# Minibinder design against a GNAT family acetyltransferase

The target is an acetyltransferase (GNAT) family protein from *Posidoniimonas corsicana*, possibly a single domain of it.

Target sequence: MGQAGLDGGDAGKRGRAVGTSSIDIRTLFDGEVAAAQELSNRIPDVFTAYLQERLPNFFEISEVVDPPREPRLAVGAYDEGRLVGAASVSVALGPDAWQEVRHDWDAIEERFTNHELGVYFTLLGDWNRALIGAPEGALFIHSLCVEPSHRGRGVGRRLVAGAIERLETAERGTLFMEVARRRGWRRFCEPLGFRTVRRTLSLSDRLQFGCWGVVLLKYESGDAARVFRAE

Starting minibinder: MEKFLERLKEANPTDLEAQLAALEAIQIEASKSYDEQVEAIAEEAEKNGGGDSEEVEKRLKELNSEYRKVQRELYEAFFKNMRALRRQ

Folding the sequences together gives this model.
């Protein structure tokens, strides 16, 4: 299940005048990945805000029903030792891999009512229907979040750029990103080198999530892979 | 929408694999049917020069509400069967 609600609005609304030289971008190790997930849970995007509004414990249920898988890569932004932003990259699962997910049915039955689960899966279905999804096996930005106090300073851009840099160093690749079709998404995505692969136009998404659909974008490694090999 | 509840009821309620298969199949079909109905409303509105956007929004809200109700009832029935099966 695609967990990342990529809200390009966070990055697209921020100005570019304020530098981020005091912000440190680095790879997160296992202990820090949990902190990044907690940060992401506190900063809803357009999709997750809709989900939490209708079912406040949505992500508590999600952690039991579809526990997070370890990301291929996680990058954090630190301001004087405080985590103020994070991005994670995951591998897109195919339909067959989803069929092999094992559920902890005892935990599900113990903690949640039939009504909560009914609402949860209905909302999850709404969310999945709204997304296009990266191709099976492809790398995609699973989550991207920046503390509100640090928006408009280029932190989101630096997180994505940092993820790209680290992926090109480790493996030649294509990276997907999917964002809500809201004002400003182009200004965030296109300067980073992403190109539109597919977009939707959805009045239903407008009514449910406050966006006109989603845009699936792709970044392809160019000369970076050639430079990396020569080094 | 009512036909989807009947299909879940027809699947063996004491067979987890049958219930999962029925629910998955129903969800694929229900999602496709919902999307097609949304597109039909949008196409009708475009043919009428945009039409009454307030009326179009009302129709979409009603369609969405009906869809969610059926979805919730399907999952509630599924989890009721699951609890009964697992407690035996």
């Amino acid at each position: 299940m695609g967990q990342a609600g990529l809200d390009g609005g966070d990055a697209g609304k921020r100005g570019r005048a304020v530098g981020t030289s005091s912000i440190d971008i680095r790879t997160l190790f296992d202990g820090e990945v949990a902190a990044a997930q907690e940060l992401s849970n506190r900063i809803p995007d357009v999709f997750t805000a809709y989900l939490q509004e209708r079912l406040p414990n949505f992500f508590e249920i999600s952690e039991v029903v579809d526990p997070p898988r370890e990301p291929r890569l996680a990058v954090g932004a630190y301001d004087e030792g405080r985590l103020v932003g994070a991005a994670s990259v995951s591998v897109a699962l195919g339909p067959d891999a989803w069929q092999e997910v094992r559920h902890d049915w005892d935990a599900i039955e113990e903690r949640f009512t039939n009504h909560e689960l009914g609402v949860y899966f209905t909302l999850l279905g709404d969310w999945n229907r709204a997304l296009i999804g990266a191709p099976e096996g492809a790398l995609f930005i699973h989550s991207l979040c920046v503390e509100p106090s640090h928006r408009g300073r280029g932190v989101g851009r630096r997180l994505v750029a940092g993820a790209i840099e680290r992926l090109e160093t480790a493996e030649r690749g294509t990276l997907f990103m999917e964002v809500a079709r809201r004002r400003g998404w182009r200004r965030f995505c296109e300067p980073l080198g992403f190109r539109t692969v597919r977009r939707t136009l959805s009045l239903s998404d407008r009514l449910q999530f406050g966006c006109w659909g989603v845009v699936l974008l792709k970044y392809e490694s160019g000369d970076a892979a050639r430079v990396f090999r020569a080094e | 929408m009512e036909k989807f509840l009947e299909r879940l009821k027809e699947a063996n309620p004491t067979d987890l694999e049958a219930q999962l298969a029925a629910l998955e199949a129903i969800q694929i079909e229900a999602s496709k049917s919902y999307d097609e109905q949304v597109e039909a409303i949008a196409e009708e509105a475009e043919k009428n020069g945009g039409g009454d956007s307030e009326e179009v929004e009302k129709r979409l809200k009603e369609l969405n509400s009906e869809y969610r109700k059926v979805q919730r009832e399907l999952y509630e029935a599924f989890f009721k069967n699951m609890r009964a099966l697992r407690r035996q």

Every structure and effect described here comes from a computed prediction of the interface, not from measurement.

## Round 1: R68Q

R68Q, in the binder's third helix, leaves predicted binding about the same. Removing this charge is not enough to give the starting design a reliable placement on the target, and that design remains the parent.

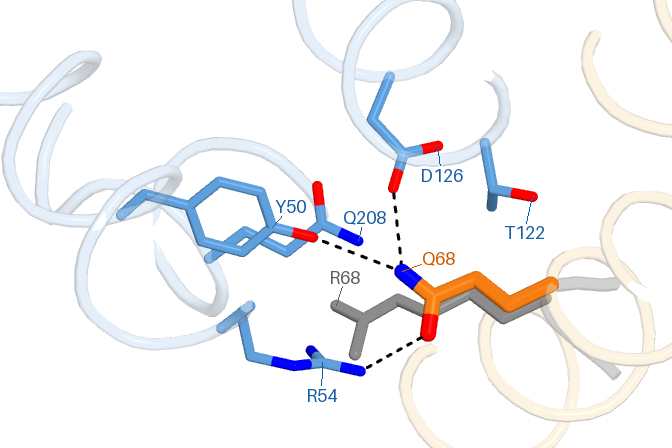
R68Q near target Tyr50, Arg54, Thr122 and Asp126, with the old side chain gray, the new one orange and target residues blue. In every panel, a dashed line is a polar contact in that particular model; only those that persist from model to model count as bonds in the text.

## Round 2: F79I

F79I, also in helix 3, is predicted to diminish binding. Neither the aromatic nor the branched version docks convincingly, so contacts cannot explain the difference. Phe79 stays.

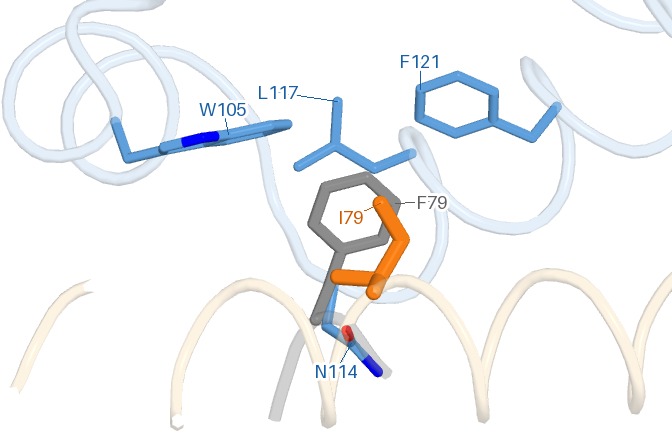
F79I with target Trp105, Asn114, Leu117 and Phe121.

## Round 3: R86K

With R86K, near the end of helix 3, the modelled interface deteriorates. The charge is conserved, and with both placements uncertain, the cause is unclear. The change is discarded.

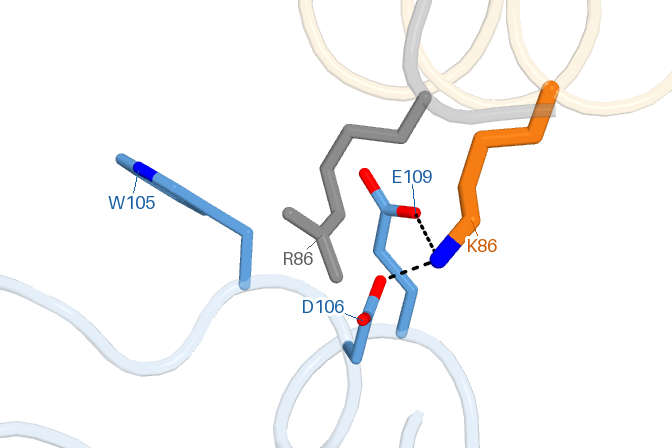
R86K with target Trp105, Asp106 and Glu109.

## Round 4: K61L, R72T, K80E

Together, K61L, R72T and K80E are expected to enhance affinity. A defined binding mode emerges along helix 3. Binder Leu61 rests against target Leu207, and Glu80 against target Asn114. Binder Thr72 fits against target Gly118 and Val119 and hydrogen-bonds to Thr122 through both backbone and side chain.

Leucine suits a hydrophobic neighbour, and threonine may permit a closer approach than the long arginine, but no single change can be credited. This variant becomes the parent.

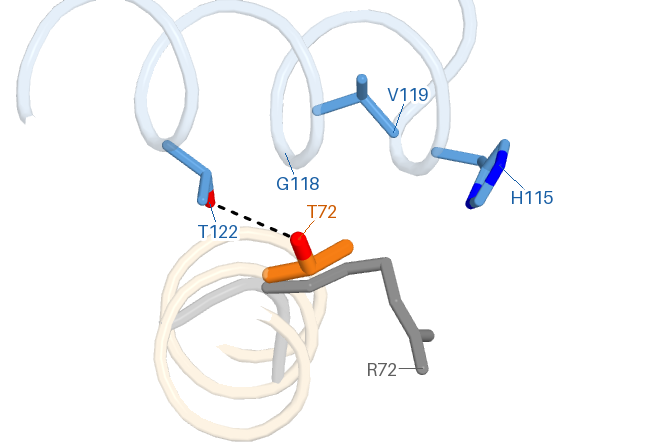
R72T with target His115, Gly118, Val119 and Thr122.

## Round 5: Y34H, E76D, E80V

Combining Y34H in helix 2 with E76D and E80V is predicted to diminish binding sharply. In the parent, Tyr34 hydrogen-bonds to target Ser204, Glu76 hydrogen-bonds to target His115, and Glu80 touches target Asn114. The shorter replacements may not reach these partners, although the variant's position is too uncertain to tell. None is kept.

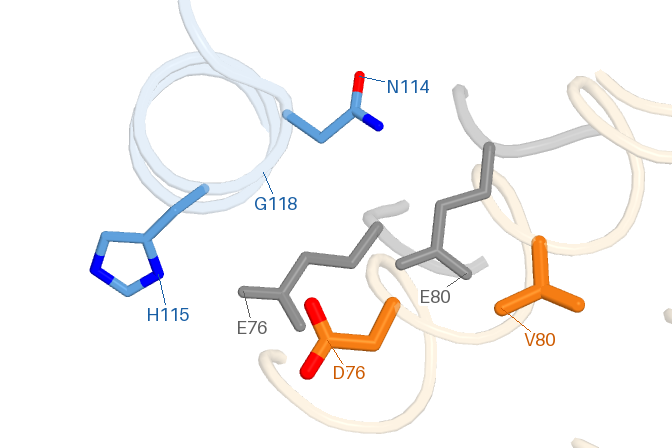
E76D and E80V with target Asn114, His115 and Gly118.

## Round 6: L61M, Y75T, E80Y

After L61M, Y75T and E80Y, the modelled interface deteriorates severely. The parent's Tyr75 covers target Gly118 and Phe121, a surface that threonine is probably too small to fill. Contacts with target Leu207 and Asn114 are altered at the same time, so the loss of a clear binding mode has no single identifiable cause. The parent stands.

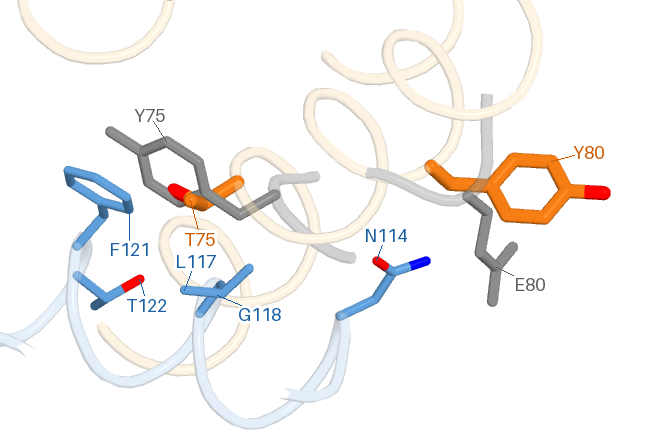
Y75T and E80Y with target Asn114, Leu117, Gly118, Phe121 and Thr122.

## Round 7: E57M, E80D, R83A

The set E57M, E80D and R83A is expected to reduce affinity greatly. The parent's Arg83 hydrogen-bonds to target Asn114 and to the backbone of target Glu109 and Phe112, which alanine cannot do. That loss is a plausible reason the binder no longer settles, but Glu57 and Glu80 also contact the target, at Leu207 and Asn114 respectively. All three changes are dropped.

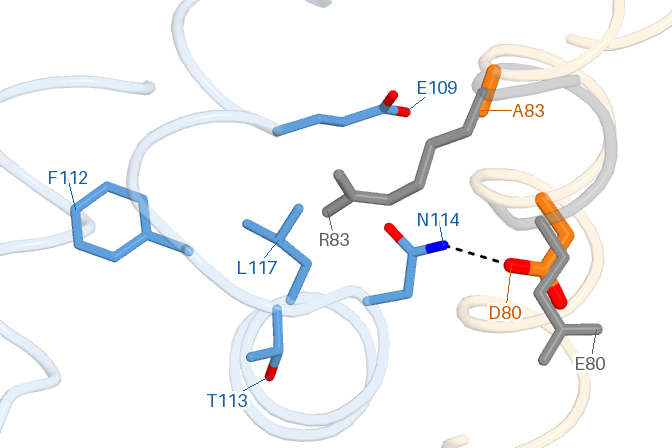
R83A and E80D with target Glu109, Phe112, Thr113, Asn114 and Leu117.

## Round 8: R68E, Y75F

R68E with Y75F leaves expected affinity essentially unchanged. Binder Arg68 lies close to the like-charged target Arg54. Glu68 forms a salt bridge there but sits beside target Asp126, perhaps trading one repulsion for another. Binder Phe75 retains the contacts with target Gly118 and Phe121, suggesting that the ring matters more than the hydroxyl. The parent is retained.

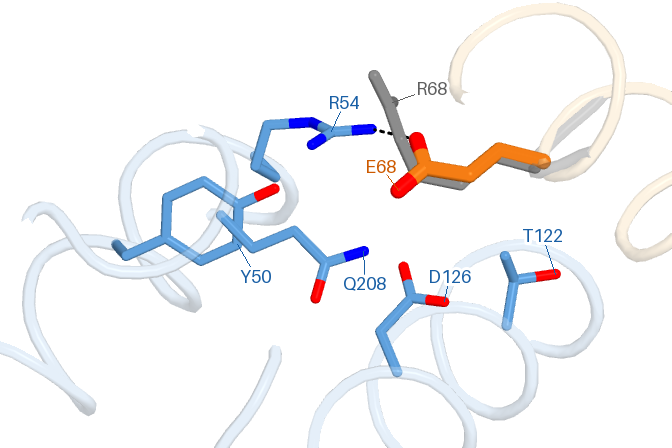
R68E with target Tyr50, Arg54, Thr122 and Asp126.

## Round 9: E76R

On its own, E76R is predicted to diminish binding strongly. Binder Glu76 lies against target His115 and hydrogen-bonds to it, whereas the arginine variant finds no dependable position. This site appears to favor a carboxylate over a longer, positive side chain, and Glu76 stays.

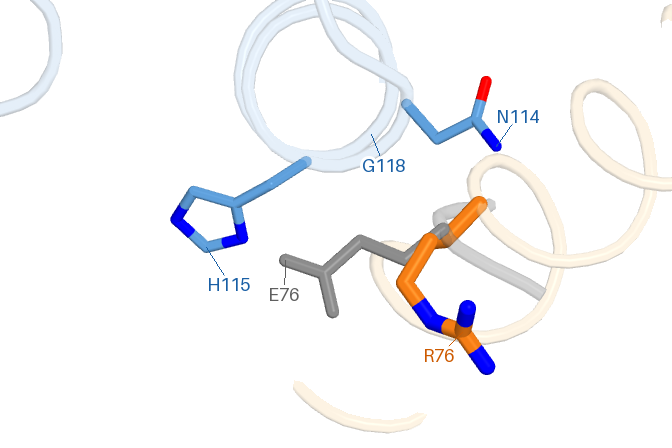
E76R with target Asn114, His115 and Gly118.

## Round 10: R86K

R86K, now on the round 4 parent, has little effect on the modelled interface. Binder Arg86 touches target Trp105 and forms a salt bridge with Glu109, while Lys86 pairs with both Asp106 and Glu109. Elsewhere, binder Tyr34 and Tyr67 lose their contacts with target Ser204 and Arg129, respectively. Either cation seems to serve this acidic patch once the binder is seated. Arginine is kept.

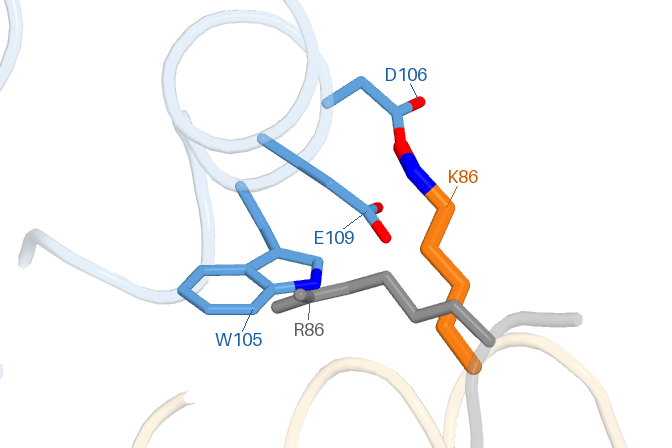
R86K with target Trp105, Asp106 and Glu109.

## Round 11: L60F, F79L, R86F

Introducing L60F, F79L and R86F is expected to reduce affinity substantially. The parent's Leu60 meets target Leu203 and Leu207, and its Phe79 nestles among target Trp105, Asn114, Leu117 and Phe121. The variant reshapes both hydrophobic contacts and removes the charge that pairs with target Glu109. Any of these could explain its unreliable docking, and none is adopted.

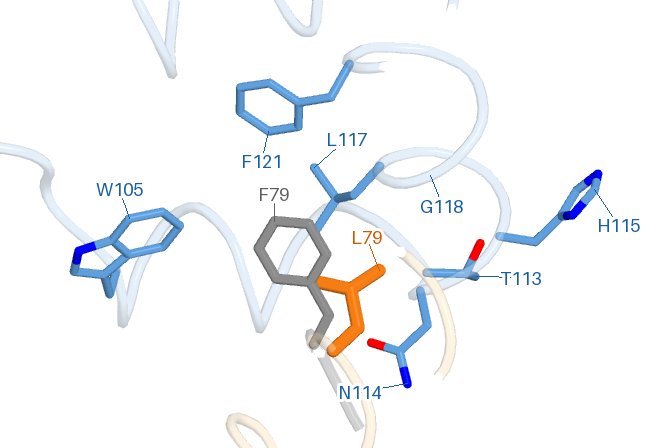
F79L, with the variant laid onto the parent's pose, near target Trp105, Asn114, Leu117 and Phe121.

## Round 12: F79Y

With F79Y alone, the modelled interface deteriorates. One added hydroxyl is enough to leave the binder's placement in doubt. The largely nonpolar pocket around binder Phe79, lined by target Trp105, Leu117 and Phe121, may lack room or a hydrogen-bond partner for it. Phenylalanine remains.

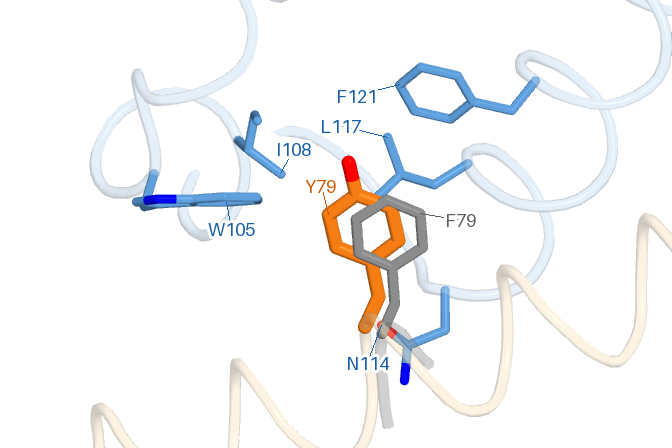
F79Y with target Trp105, Ile108, Asn114, Leu117 and Phe121.

## Round 13: V56L, R68Q

The pair V56L and R68Q is predicted to boost binding. Binder Gln68 keeps the contact with target Thr122, removes the positive charge near target Arg54, and hydrogen-bonds to target Tyr50 and Asp126. Binder Tyr34 loses its hydrogen bond to target Ser204.

A neutral amide plausibly suits a site flanked by opposite charges, and its lack of effect in round 1 may reflect the absence of a settled interface. Neither valine nor leucine at binder position 56 touches the target consistently, but an indirect contribution cannot be excluded. Both changes enter the new parent.

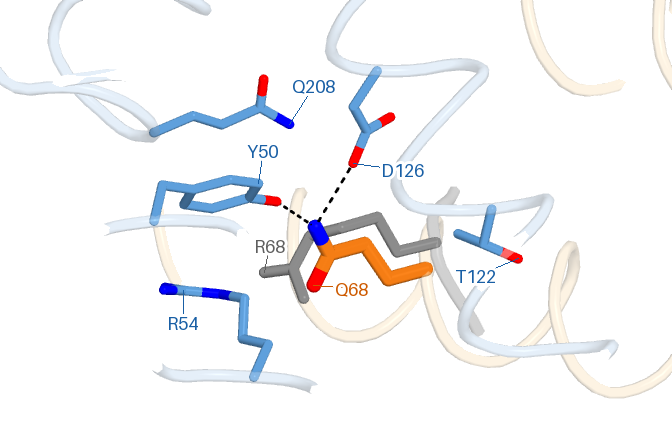
R68Q with target Tyr50, Arg54, Thr122 and Asp126.

## Round 14: Y75K, F79A

Y75K together with F79A is expected to reduce affinity drastically. In the parent, both rings touch target Phe121, with Tyr75 also covering target Gly118 and Thr122, and Phe79 reaching target Trp105, Asn114 and Leu117. A charged chain and a methyl group probably cannot replace this packing, and no clear binding mode remains. The pair is rejected.

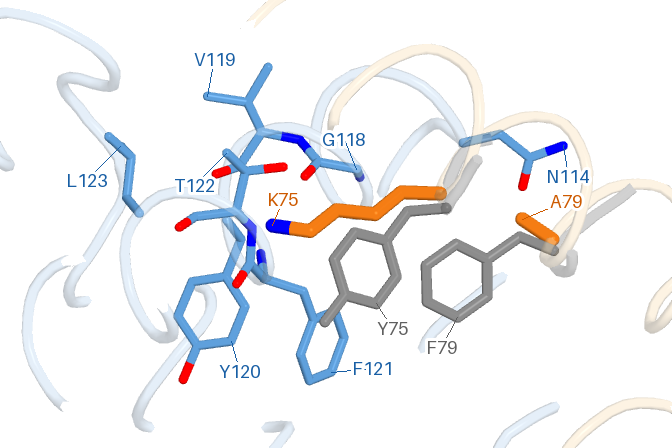
F79A and Y75K, with the variant laid onto the parent's pose, near target Asn114, Gly118, Phe121 and Thr122.

## Round 15: N64I

With N64I, in helix 3, the modelled interface improves greatly. Binder Asn64 only grazes target Gln208, whereas Ile64 sits against both Ser204 and Gln208. Elsewhere, binder Tyr34 gains contact with target Arg129 and Glu57 with target Leu207, while binder Val38 and Tyr75 lose contact with target Leu203 and Thr122, respectively.

Isoleucine likely fills an underused space and extends the nonpolar strip formed by binder Leu60 and Leu61. It also favors a helix more than asparagine does. This variant becomes the parent.

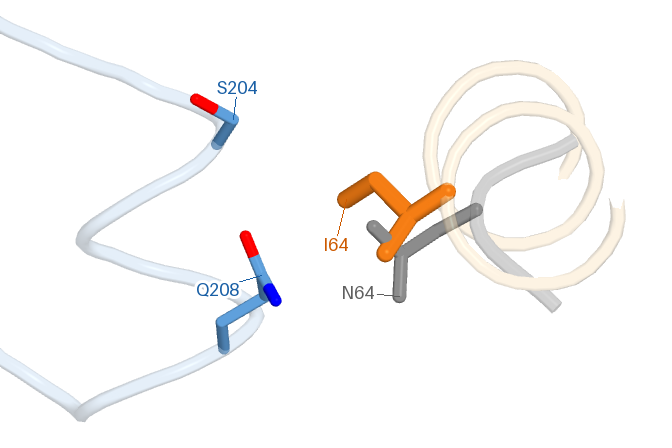
N64I with target Ser204 and Gln208.

## Round 16: L60M, F79M, R86P

The combination of L60M, F79M and R86P is predicted to diminish binding heavily. Flexible methionines replace Leu60, which meets target Leu203, Ser204 and Leu207, and the Phe79 ring in its pocket. Proline cannot make Arg86's salt bridges to target Asp106 and Glu109, and may disturb the helix end. The variant has no trustworthy placement, and the three effects cannot be separated. The parent is unchanged.

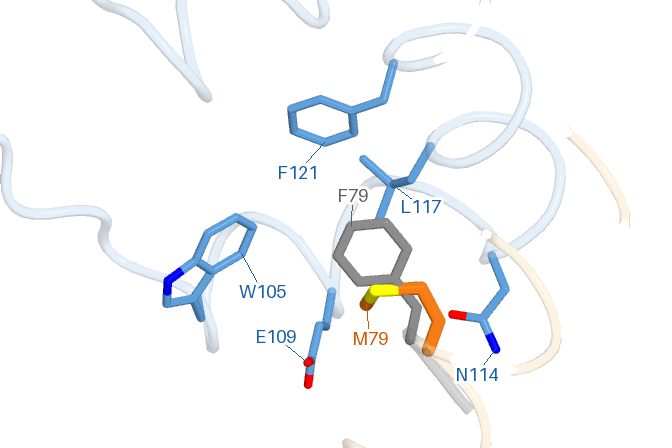
F79M, with the variant laid onto the parent's pose, near target Trp105, Glu109, Asn114, Leu117 and Phe121.

## Final design and what the predictions favor

The best design comes from round 15 and carries V56L, K61L, N64I, R68Q, R72T and K80E. Its interface is confidently modelled, and it is predicted to bind far better than the starting design.

Final sequence: MEKFLERLKEANPTDLEAQLAALEAIQIEASKSYDEQVEAIAEEAEKNGGGDSEELEKRLLELISEYQKVQTELYEAFFENMRALRRQ

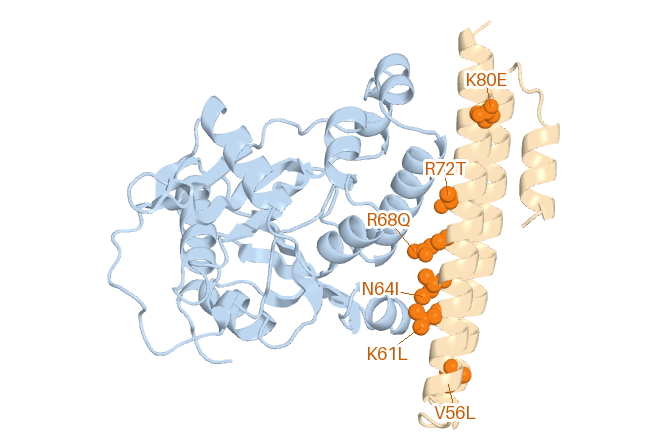
The final complex, with the target pale blue, the binder pale orange and side chains that differ from the start as orange spheres.

The predictions favor an interface carried by binder helix 3, supported by Ser31, Tyr34 and Asp35 of helix 2 around target Arg129. At one end, aliphatic side chains at binder positions 60, 61 and 64 suit target Leu203, Ser204, Leu207 and Gln208, with Ile64 giving the clearest individual gain. In the middle, the favored design has neutral hydrogen-bonding residues: Gln68 for target Tyr50 and Asp126, and the compact Thr72 for target Thr122.

Further along, the models prefer an aromatic ring at binder position 75 over target Gly118 and Phe121, and phenylalanine at 79 beside target Trp105. Binder Glu76 and Glu80 hydrogen-bond to target His115 and Asn114, Arg83 engages the target backbone at Glu109 and Phe112, and a cation at 86 complements target Asp106 and Glu109.

The clearest things to avoid are arginine at binder position 76 and tyrosine or isoleucine at 79. Losing the ring at 75, Glu80, Arg83 or the charge at 86 also appears unfavorable in the predictions, although that evidence comes only from combined changes.